User: The target is a nucleoside-diphosphate sugar epimerase/dehydratase from Waltera: MYNGVYTIEQYAYMHDTLMKWLKNKINGKSLGQRLLEMDISKVAIYGANELGKMVYNDIKESDVRVECFVDKNADKYSSSAEEIPVIKPSEISLLEKESYVLITPEYYFYEILTDLREKGITQERIISLAMIV

The starting antibody Fv, numbered sequentially along each chain, is: VH: DVQLQESGPSLVKPSQTLSLTCSVTGDSITKYQSSWIRKFPGNRLEYMGYVSHSGKTFYNPSLKSRISITRDTSKNQYYLDLNSVTTEDTATYYCANRKPYYWGQGTLVTVSA VL: DIVLTQSPATLSVTPGNSVSLSCRASQSVYKYLHWYQQKSHESPRLLIKYATELVSGIPSRFSGSGSGTDFTLSINSVETEDFGMYFCQQDRTDLYTFGGGTKLEIK

Predicted structure:
């Protein structure tokens, strides 16, 4: 166990995703454009921290609609300070049927995927940041 | 820069189909949502619907089955068909790109016997 | 449908004075609220996106504020080219809706 939290493989996986995203942005290709290529036009972003907000700022400049953030700590986010709502994972059934869930904390992907499936989100509607870079 | 230009008849008789074309230059309609909006006399704007980057459509429920939005990606054009028009459909019709950030100059369509 | 109510319907102002235009939504649109200007014989022009973000190329005398249901477009020191119609528009849902507009005219 490395530092008690992540494997070396998990850390390297996240690094590759962020580098691919950066390369795409340098070449003028947004996350929103990648989502549209996958025929995805509505998303909820899982993770409302700095990374999640950066992902939102990339996507919102496209025709993809970001419905909300999903975050276990939704209560700490002021509704007057956020551009869009933040909901708890327990509220995931409120999502529109067409919305995909975009998981940004990729090192917790399996845990989050399992939780969302138990809450009724089909696996086809769950994607990670790595899948769109 | 993306430019949009509406074209079609300026006069349509009641009960006929109003058909308009939006010609787009500067970027591909397969990258963005393509919309139709109309402005009635008295400055009321109504969003009519869109065709998505991939060809899926959304229509204003108030227009229900009267409206059809289609496209031809090889010509970079998209189209509005509005069936069974009445004098209440008299308006300036705009095509627009995105949500809708960029607008054409508009074309006045009068529905009159 | 999300109804956007703009007030006042008409606003008369002497150039050089500042004005504020109101848009109220029937339910929260968060910051999915945009402002457009339409001058006579022109198409609408986007001024402000996401309630507060000034569009590139729009003069800094324009600004937007608000979130949720109450929004304001402000024009500091109105210039003669600013007269025309102003519309708010929401895209929180797929059925985009517009306000009824405010006509800004010379006093």
């Amino acid at each position: 166990m490395y530092n008690g939290v992540y494997t070396i493989e998990q850390y390297a996986y996240m690094h590759d995703t962020l580098m691919k995203w950066l390369k795409n942005k340098i070449n003028g290709k947004s996350l929103g454009q990648r989502l549209l290529e996958m025929d995805i036009s509505k998303v909820a972003i899982y993770g409302a921290n700095e990374l999640g907000k950066m992902v939102y700022n990339d996507i919102k400049e496209s025709d993809v609609r970001v419905e909300c953030f999903v975050d276990k700590n939704a209560d700490k986010y002021s509704s007057s300070a956020e551009e869009i709502p933040v909901i708890k994972p327990s509220e995931i059934s409120l999502l529109e049927k067409e919305s995909y869930v975009l998981i940004t904390p990729e090192y917790y992907f399996y845990e989050i995927l399992t939780d969302l499936r138990e809450k009724g989100i089909t696996q086809e509607r769950i994607i990670s940041l790595a899948m769109i870079v | 820069d993306v430019q949009l230009q509406e074209s079609g008849p300026s006069l349509v008789k009641p009960s006929q189909t109003l058909s308009l074309t939006c010609s787009v230059t500067g970027d591909s309609i397969t990258k963005y949502q393509s919309s139709w909006i109309r402005k009635f006399p008295g400055n009321r704007l109504e969003y009519m619907g869109y065709v998505s980057h991939s060809g899926k459509t959304f229509y204003n429920p108030s227009l229900k089955s009267r409206i059809s939005i289609t496209r031809d990606t090889s010509k970079n054009q998209y189209y509005l068909d509005l069936n069974s028009v009445t004098t209440e459909d008299t308006a300036t019709y705009y095509c627009a790109n995105r949500k809708p950030y960029y607008w054409g100059q508009g074309t006045l369509v009068t529905v009159s016997a | 449908d999300i109804v956007l109510t703009q007030s006042p319907a008409t606003l008369s102002v002497t150039p050089g004075n500042s004005v504020s235009l109101s848009c109220r939504a029937s339910q929260s649109v968060y910051k999915y609220l945009h402002w457009y200007q339409q001058k006579s014989h022109e198409s609408p022009r986007l001024l402000i996106k996401y309630a507060t973000e000034l569009v590139s190329g729009i003069p800094s005398r324009f600004s937007g504020s608000g979130s949720g249901t109450d929004f304001t477009l402000s024009i500091n020191s109105v210039e003669t080219e600013d007269f025309g119609m102003y519309f708010c528009q929401q895209d929180r849902t797929d059925l985009y809706t517009f306000g009824g507009g405010t006509k800004l005219e010379i006093k």

All structures and edit effects here are computed predictions, not measurements.

Should the first step, VL Y32Q, be considered a downgrade from this starting template?

Advisor: No, it is a large predicted upgrade and becomes the template. In CDR-L1, the tyrosine hydrogen-bonds to the backbone of target V66 and rests against I84, whereas glutamine only grazes target E83 and I84. VH K99 also trades a hydrogen bond to the target backbone at V64 for one at K60. These contacts do not readily explain the gain.

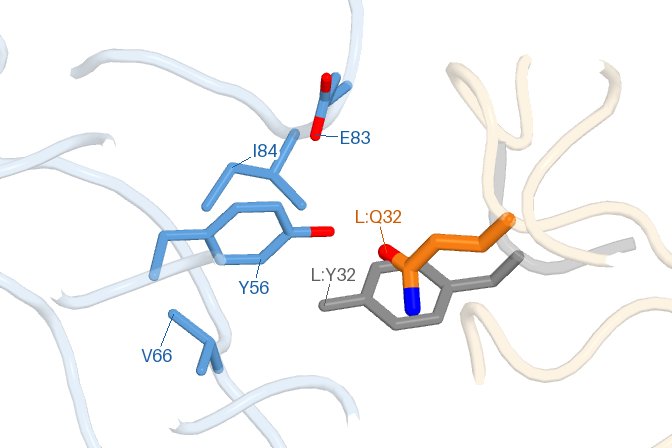
VL Y32Q, with the old side chain gray, the new one orange, and target Y56, V66, E83 and I84 blue. Here and below, any dashes link polar atoms that lie close in one sampled model; the text goes by what most predictions agree on, which may be fewer bonds.

User: How would binding shift with VL Y30E and VL R92G?

Advisor: It is predicted to weaken sharply, so the template stays. VL Y30 lies against target E83, I84 and P85, while VL R92 in CDR-L3 bonds to target R65 and E67 and touches P85. The variant cannot be placed reliably, so its contacts are unknown.

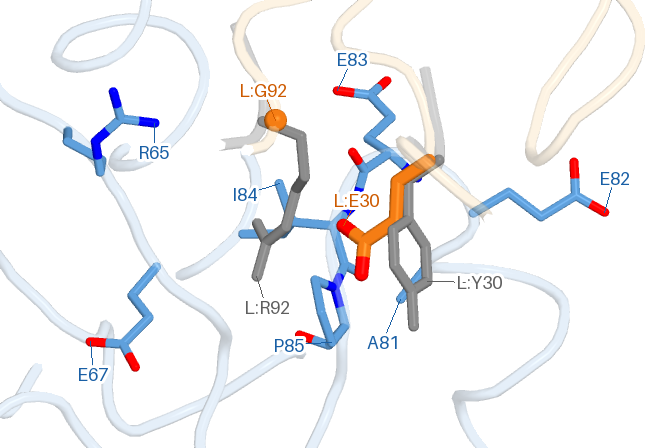
VL Y30E and R92G overlaid on the template's pose, near target R65, E67, E83, I84 and P85.

User: Would VL Q32R with VL R92K outcompete the template?

Advisor: No, it is expected to lose badly. VL R32 puts a positive charge near target R65, plausibly repelling it. VL K92 keeps the backbone bond to R65 but loses target E67 and P85. Either edit could be responsible.

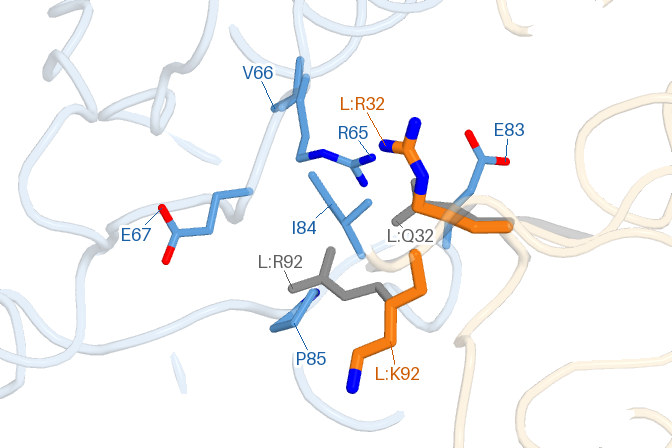
VL Q32R and R92K near target R65, E67, I84 and P85.

User: Does VH Q33L with VH P100L lose or gain affinity?

Advisor: It gains predicted affinity, and both edits enter the template. In CDR-H1, leucine retains glutamine's backbone bond and packing with target D63 and also reaches L36 and S41, suggesting a useful hydrophobic fit. Elsewhere, VH S52 gains a bond to target D39 and VH R98 and K99 gain backbone bonds to D63, though some other contacts disappear. VH position 100 has no stable target contact either way, but removing proline could reshape CDR-H3, so the credit cannot be divided.

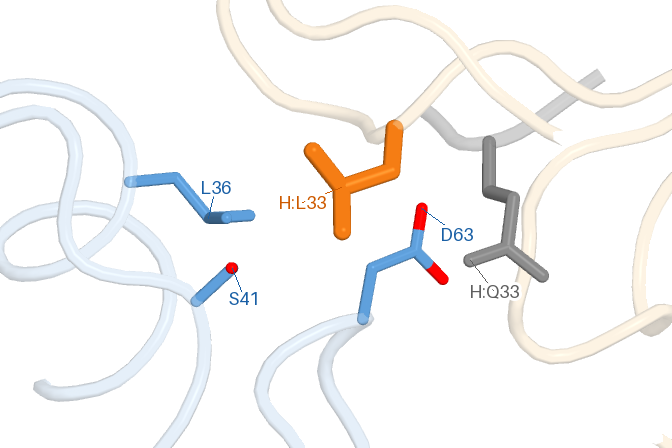
VH Q33L near target L36, S41 and D63.

User: Is VH L33R with VL R92Y a downgrade?

Advisor: Yes, a predicted downgrade, and it is not kept. VH R33 holds target D63 but gives up L36 and S41, and the bonds just gained by VH S52, R98 and K99 vanish. VL Y92 keeps only the backbone bond to target R65. This step alone cannot separate the two effects.

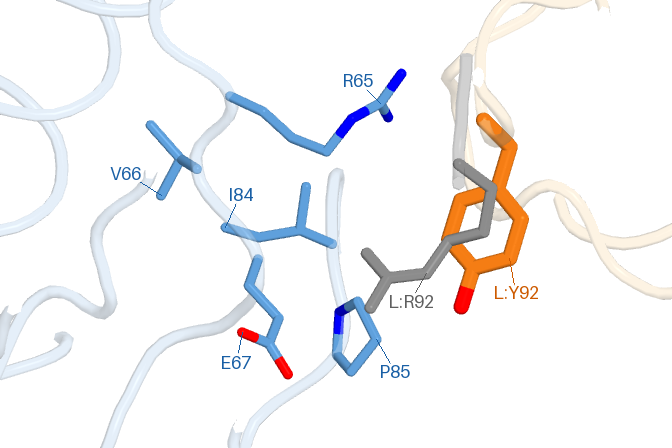
VL R92Y near target R65, E67 and P85.

User: How would binding shift with VH L33R and VL K31S?

Advisor: Modelled binding weakens, leaving the template unchanged. VL S31 preserves lysine's packing and backbone-to-backbone bond with target E83. VH R33 shows the same losses as before, making it the likelier cause.

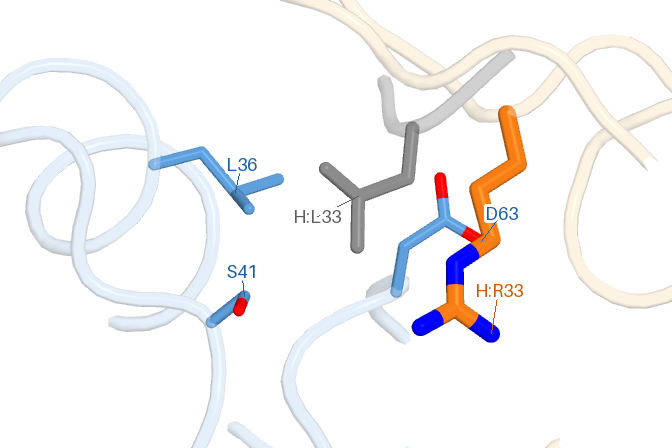
VH L33R near target L36, S41 and D63.

User: Would VL R92Y alone outcompete the template?

Advisor: Plausibly not; they are predicted to be evenly matched, and arginine stays. Tyrosine drops the bond to target E67 but keeps the backbone bond to R65 and the contact with P85. This tolerance further implicates VH L33R in their earlier pairing.

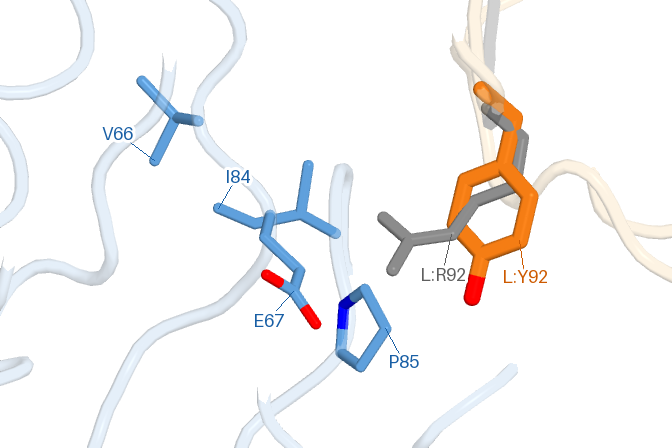
VL R92Y near target V66, E67, I84 and P85.

User: Does reverting with VL Q32Y lose or gain affinity?

Advisor: It loses predicted affinity, so glutamine remains. Both residues touch target I84, and tyrosine even restores its bond to the V66 backbone. The contacts again leave the preference unexplained, but it holds in both directions.

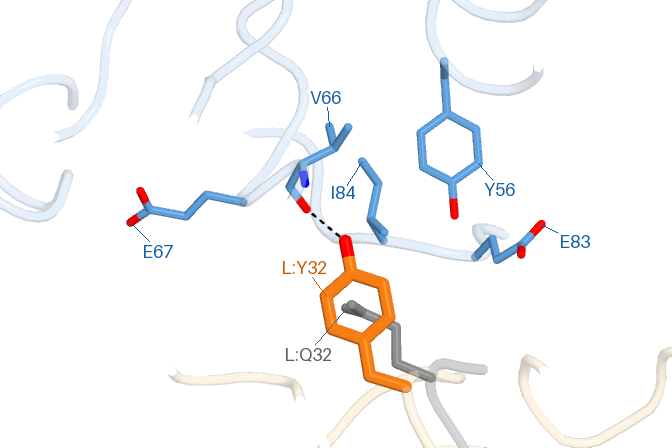
VL Q32Y near target Y56, V66, E83 and I84.

User: Should VL Y30E with VL E53N count as a downgrade?

Advisor: Yes, a large predicted one, and both edits are dropped. VL E30 loses tyrosine's contact with target I84 and sits against acidic E83, probably a poor neighbour. In CDR-L2, VL N53 removes a negative charge near target E61 and E83 but sacrifices the salt bridge to K60. Both may contribute.

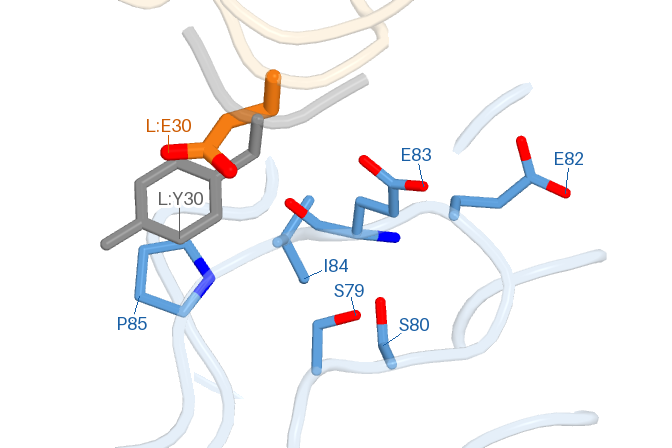
VL Y30E near target E82, E83, I84 and P85.

User: How would binding shift with VH K56Y and VL K31Y?

Advisor: It is expected to weaken greatly, so both lysines stay. VH K56 in CDR-H2 touches target D39, and VL K31 touches target E83. Positive charge may suit these acidic neighbours, or the rings may be too bulky, but there is no dependable pose to settle it.

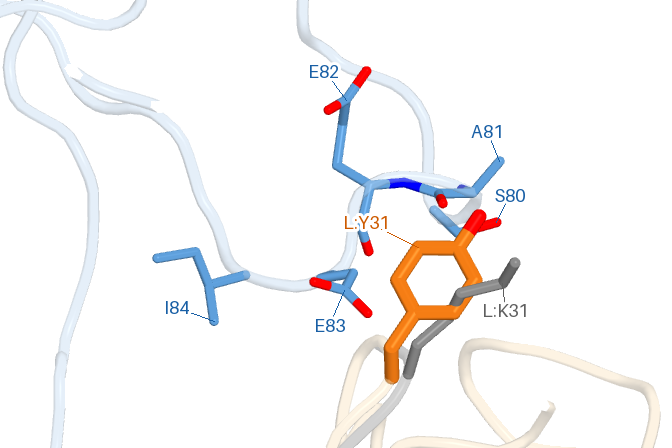
VL K31Y overlaid on the template's pose, near target E82, E83 and I84.

User: Would VH L33V with VL K49R outcompete the template?

Advisor: No, it is predicted to lose. The shorter valine keeps target D63 but no longer reaches L36 or S41. In the framework, VL R49 preserves the salt bridge to target E61, although neighbouring VL Y50 loses its bond to the target K60 backbone. Lost leucine packing is a plausible cause, but it is not isolated.

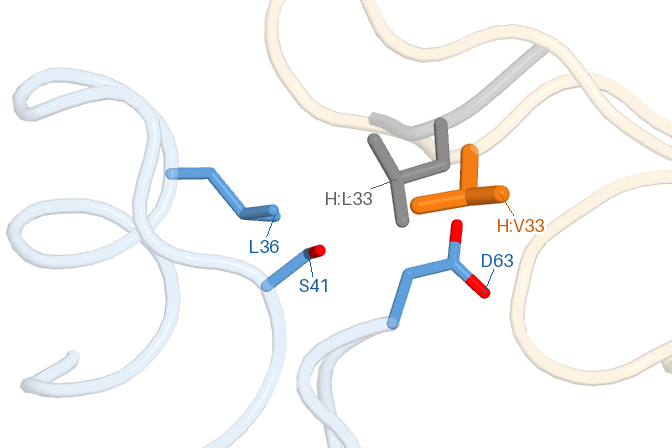
VH L33V near target L36, S41 and D63.

User: Does VH Y101R with VL D91G lose or gain affinity?

Advisor: It gains computed affinity and becomes the template. In CDR-H3, VH R101 gives up tyrosine's hydrogen bond to target E61 without finding a lasting partner. VL position 91 only brushes target R65, before and after. The benefit may be indirect: VL Q32 now bonds to target Y56 and the E83 backbone, and VH K99 to the target S62 backbone. Neither edit can be credited alone.

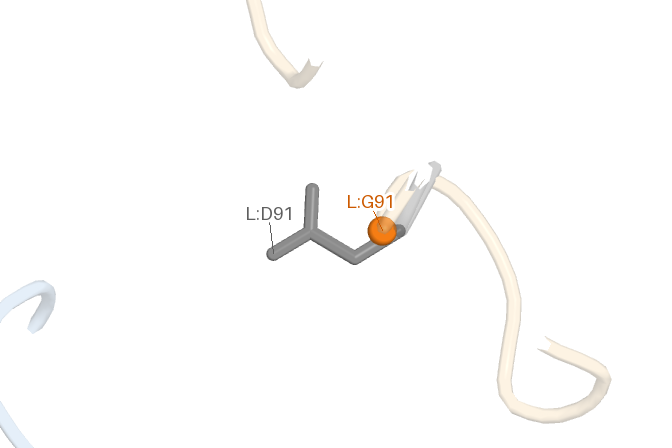
VL D91G, with no target residue close enough to draw.

User: Is VL K31I with VL G91D a downgrade?

Advisor: Yes, a steep predicted downgrade, so the template stands. Isoleucine still touches target E83 but loses lysine's backbone bonds to E82 and E83, while VL Q32 loses its hold on target Y56, E83 and I84. Either the branched isoleucine or the restored aspartate might displace CDR-L1.

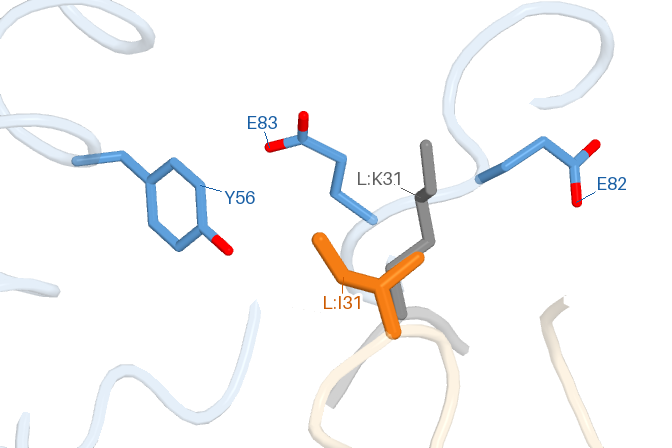
VL K31I near target Y56, E82 and E83.

User: How would binding shift with VH L33D?

Advisor: It is predicted to weaken severely, and leucine stays. Aspartate keeps the backbone bond to target D63 but brings like charges together and abandons L36 and S41. VH S52, S54 and K56 all lose target D39. Repulsion probably compounds the lost packing seen with arginine and valine.

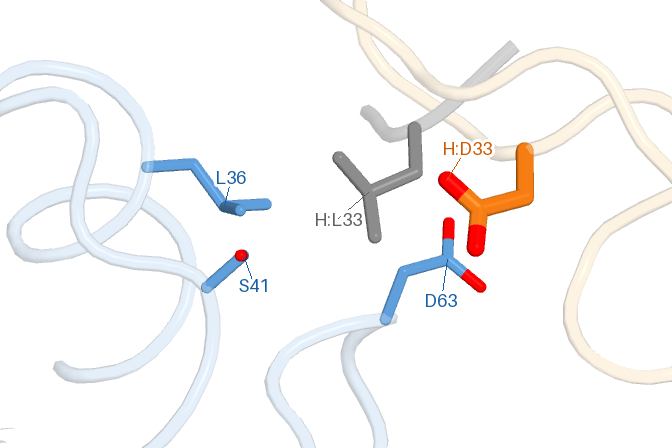
VH L33D near target L36, S41 and D63.

User: Would VH Y32P outcompete the template?

Advisor: No, it is expected to lose by a wide margin. The tyrosine only skims target L36 and D63, and proline skims just D63. However, VH L33 loses target S41, VH K56 its packing on D39, and VH R98 its bond to the E61 backbone. Proline's rigid backbone may distort CDR-H1 and unsettle adjacent loops.

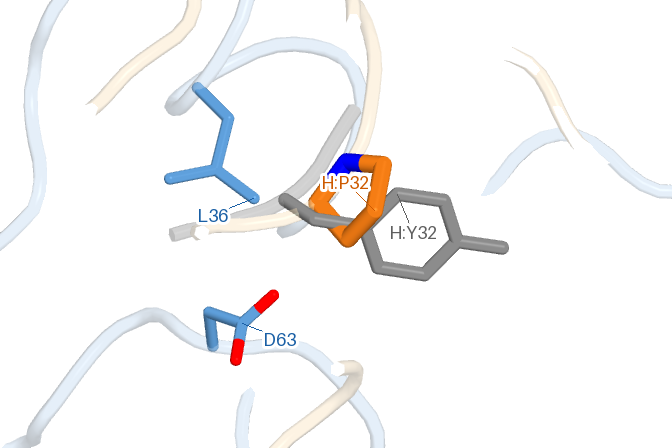
VH Y32P near target L36 and D63.

User: Which design is best overall, and what does this target want?

Advisor: The best carries VH Q33L, P100L and Y101R with VL Y32Q and D91G. It has a confidently modelled interface and is predicted to bind far better than the start: VH: DVQLQESGPSLVKPSQTLSLTCSVTGDSITKYLSSWIRKFPGNRLEYMGYVSHSGKTFYNPSLKSRISITRDTSKNQYYLDLNSVTTEDTATYYCANRKLRYWGQGTLVTVSA VL: DIVLTQSPATLSVTPGNSVSLSCRASQSVYKQLHWYQQKSHESPRLLIKYATELVSGIPSRFSGSGSGTDFTLSINSVETEDFGMYFCQQGRTDLYTFGGGTKLEIK

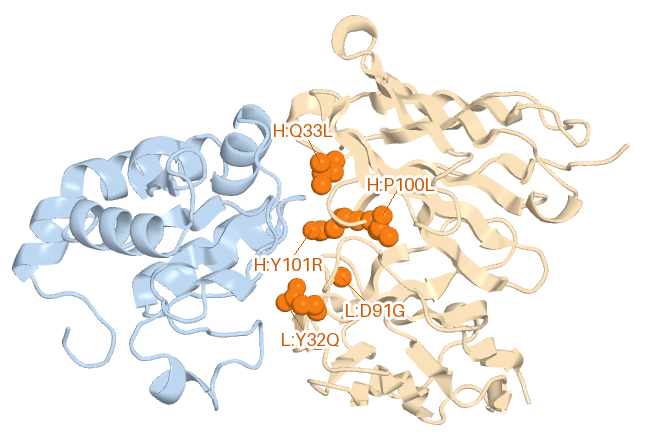
The final complex, with the target pale blue, the binder pale orange and changed side chains as orange spheres.

On VH, the predictions favor leucine at 33, hydrophobic and long enough to reach target L36 and S41. Around it, VH S52, S54 and K56 offer hydroxyls and a positive charge to target D39, while basic VH R98 and K99 hydrogen-bond along target K60 to V64.

On VL, they favor an aromatic residue at 30 against target I84 and P85, a residue at 31 that preserves backbone pairing with E83, and glutamine over tyrosine at 32. VL K49, E53 and D94 supply opposite charges to target E61, K60 and K42, respectively. VL 92 accepts arginine or tyrosine, both able to reach target P85.

They disfavor aspartate at VH 33 and proline at VH 32. Less certainly, because the edits are paired, they also disfavor arginine or valine at VH 33, glutamate at VL 30, isoleucine or tyrosine at VL 31, and arginine at VL 32.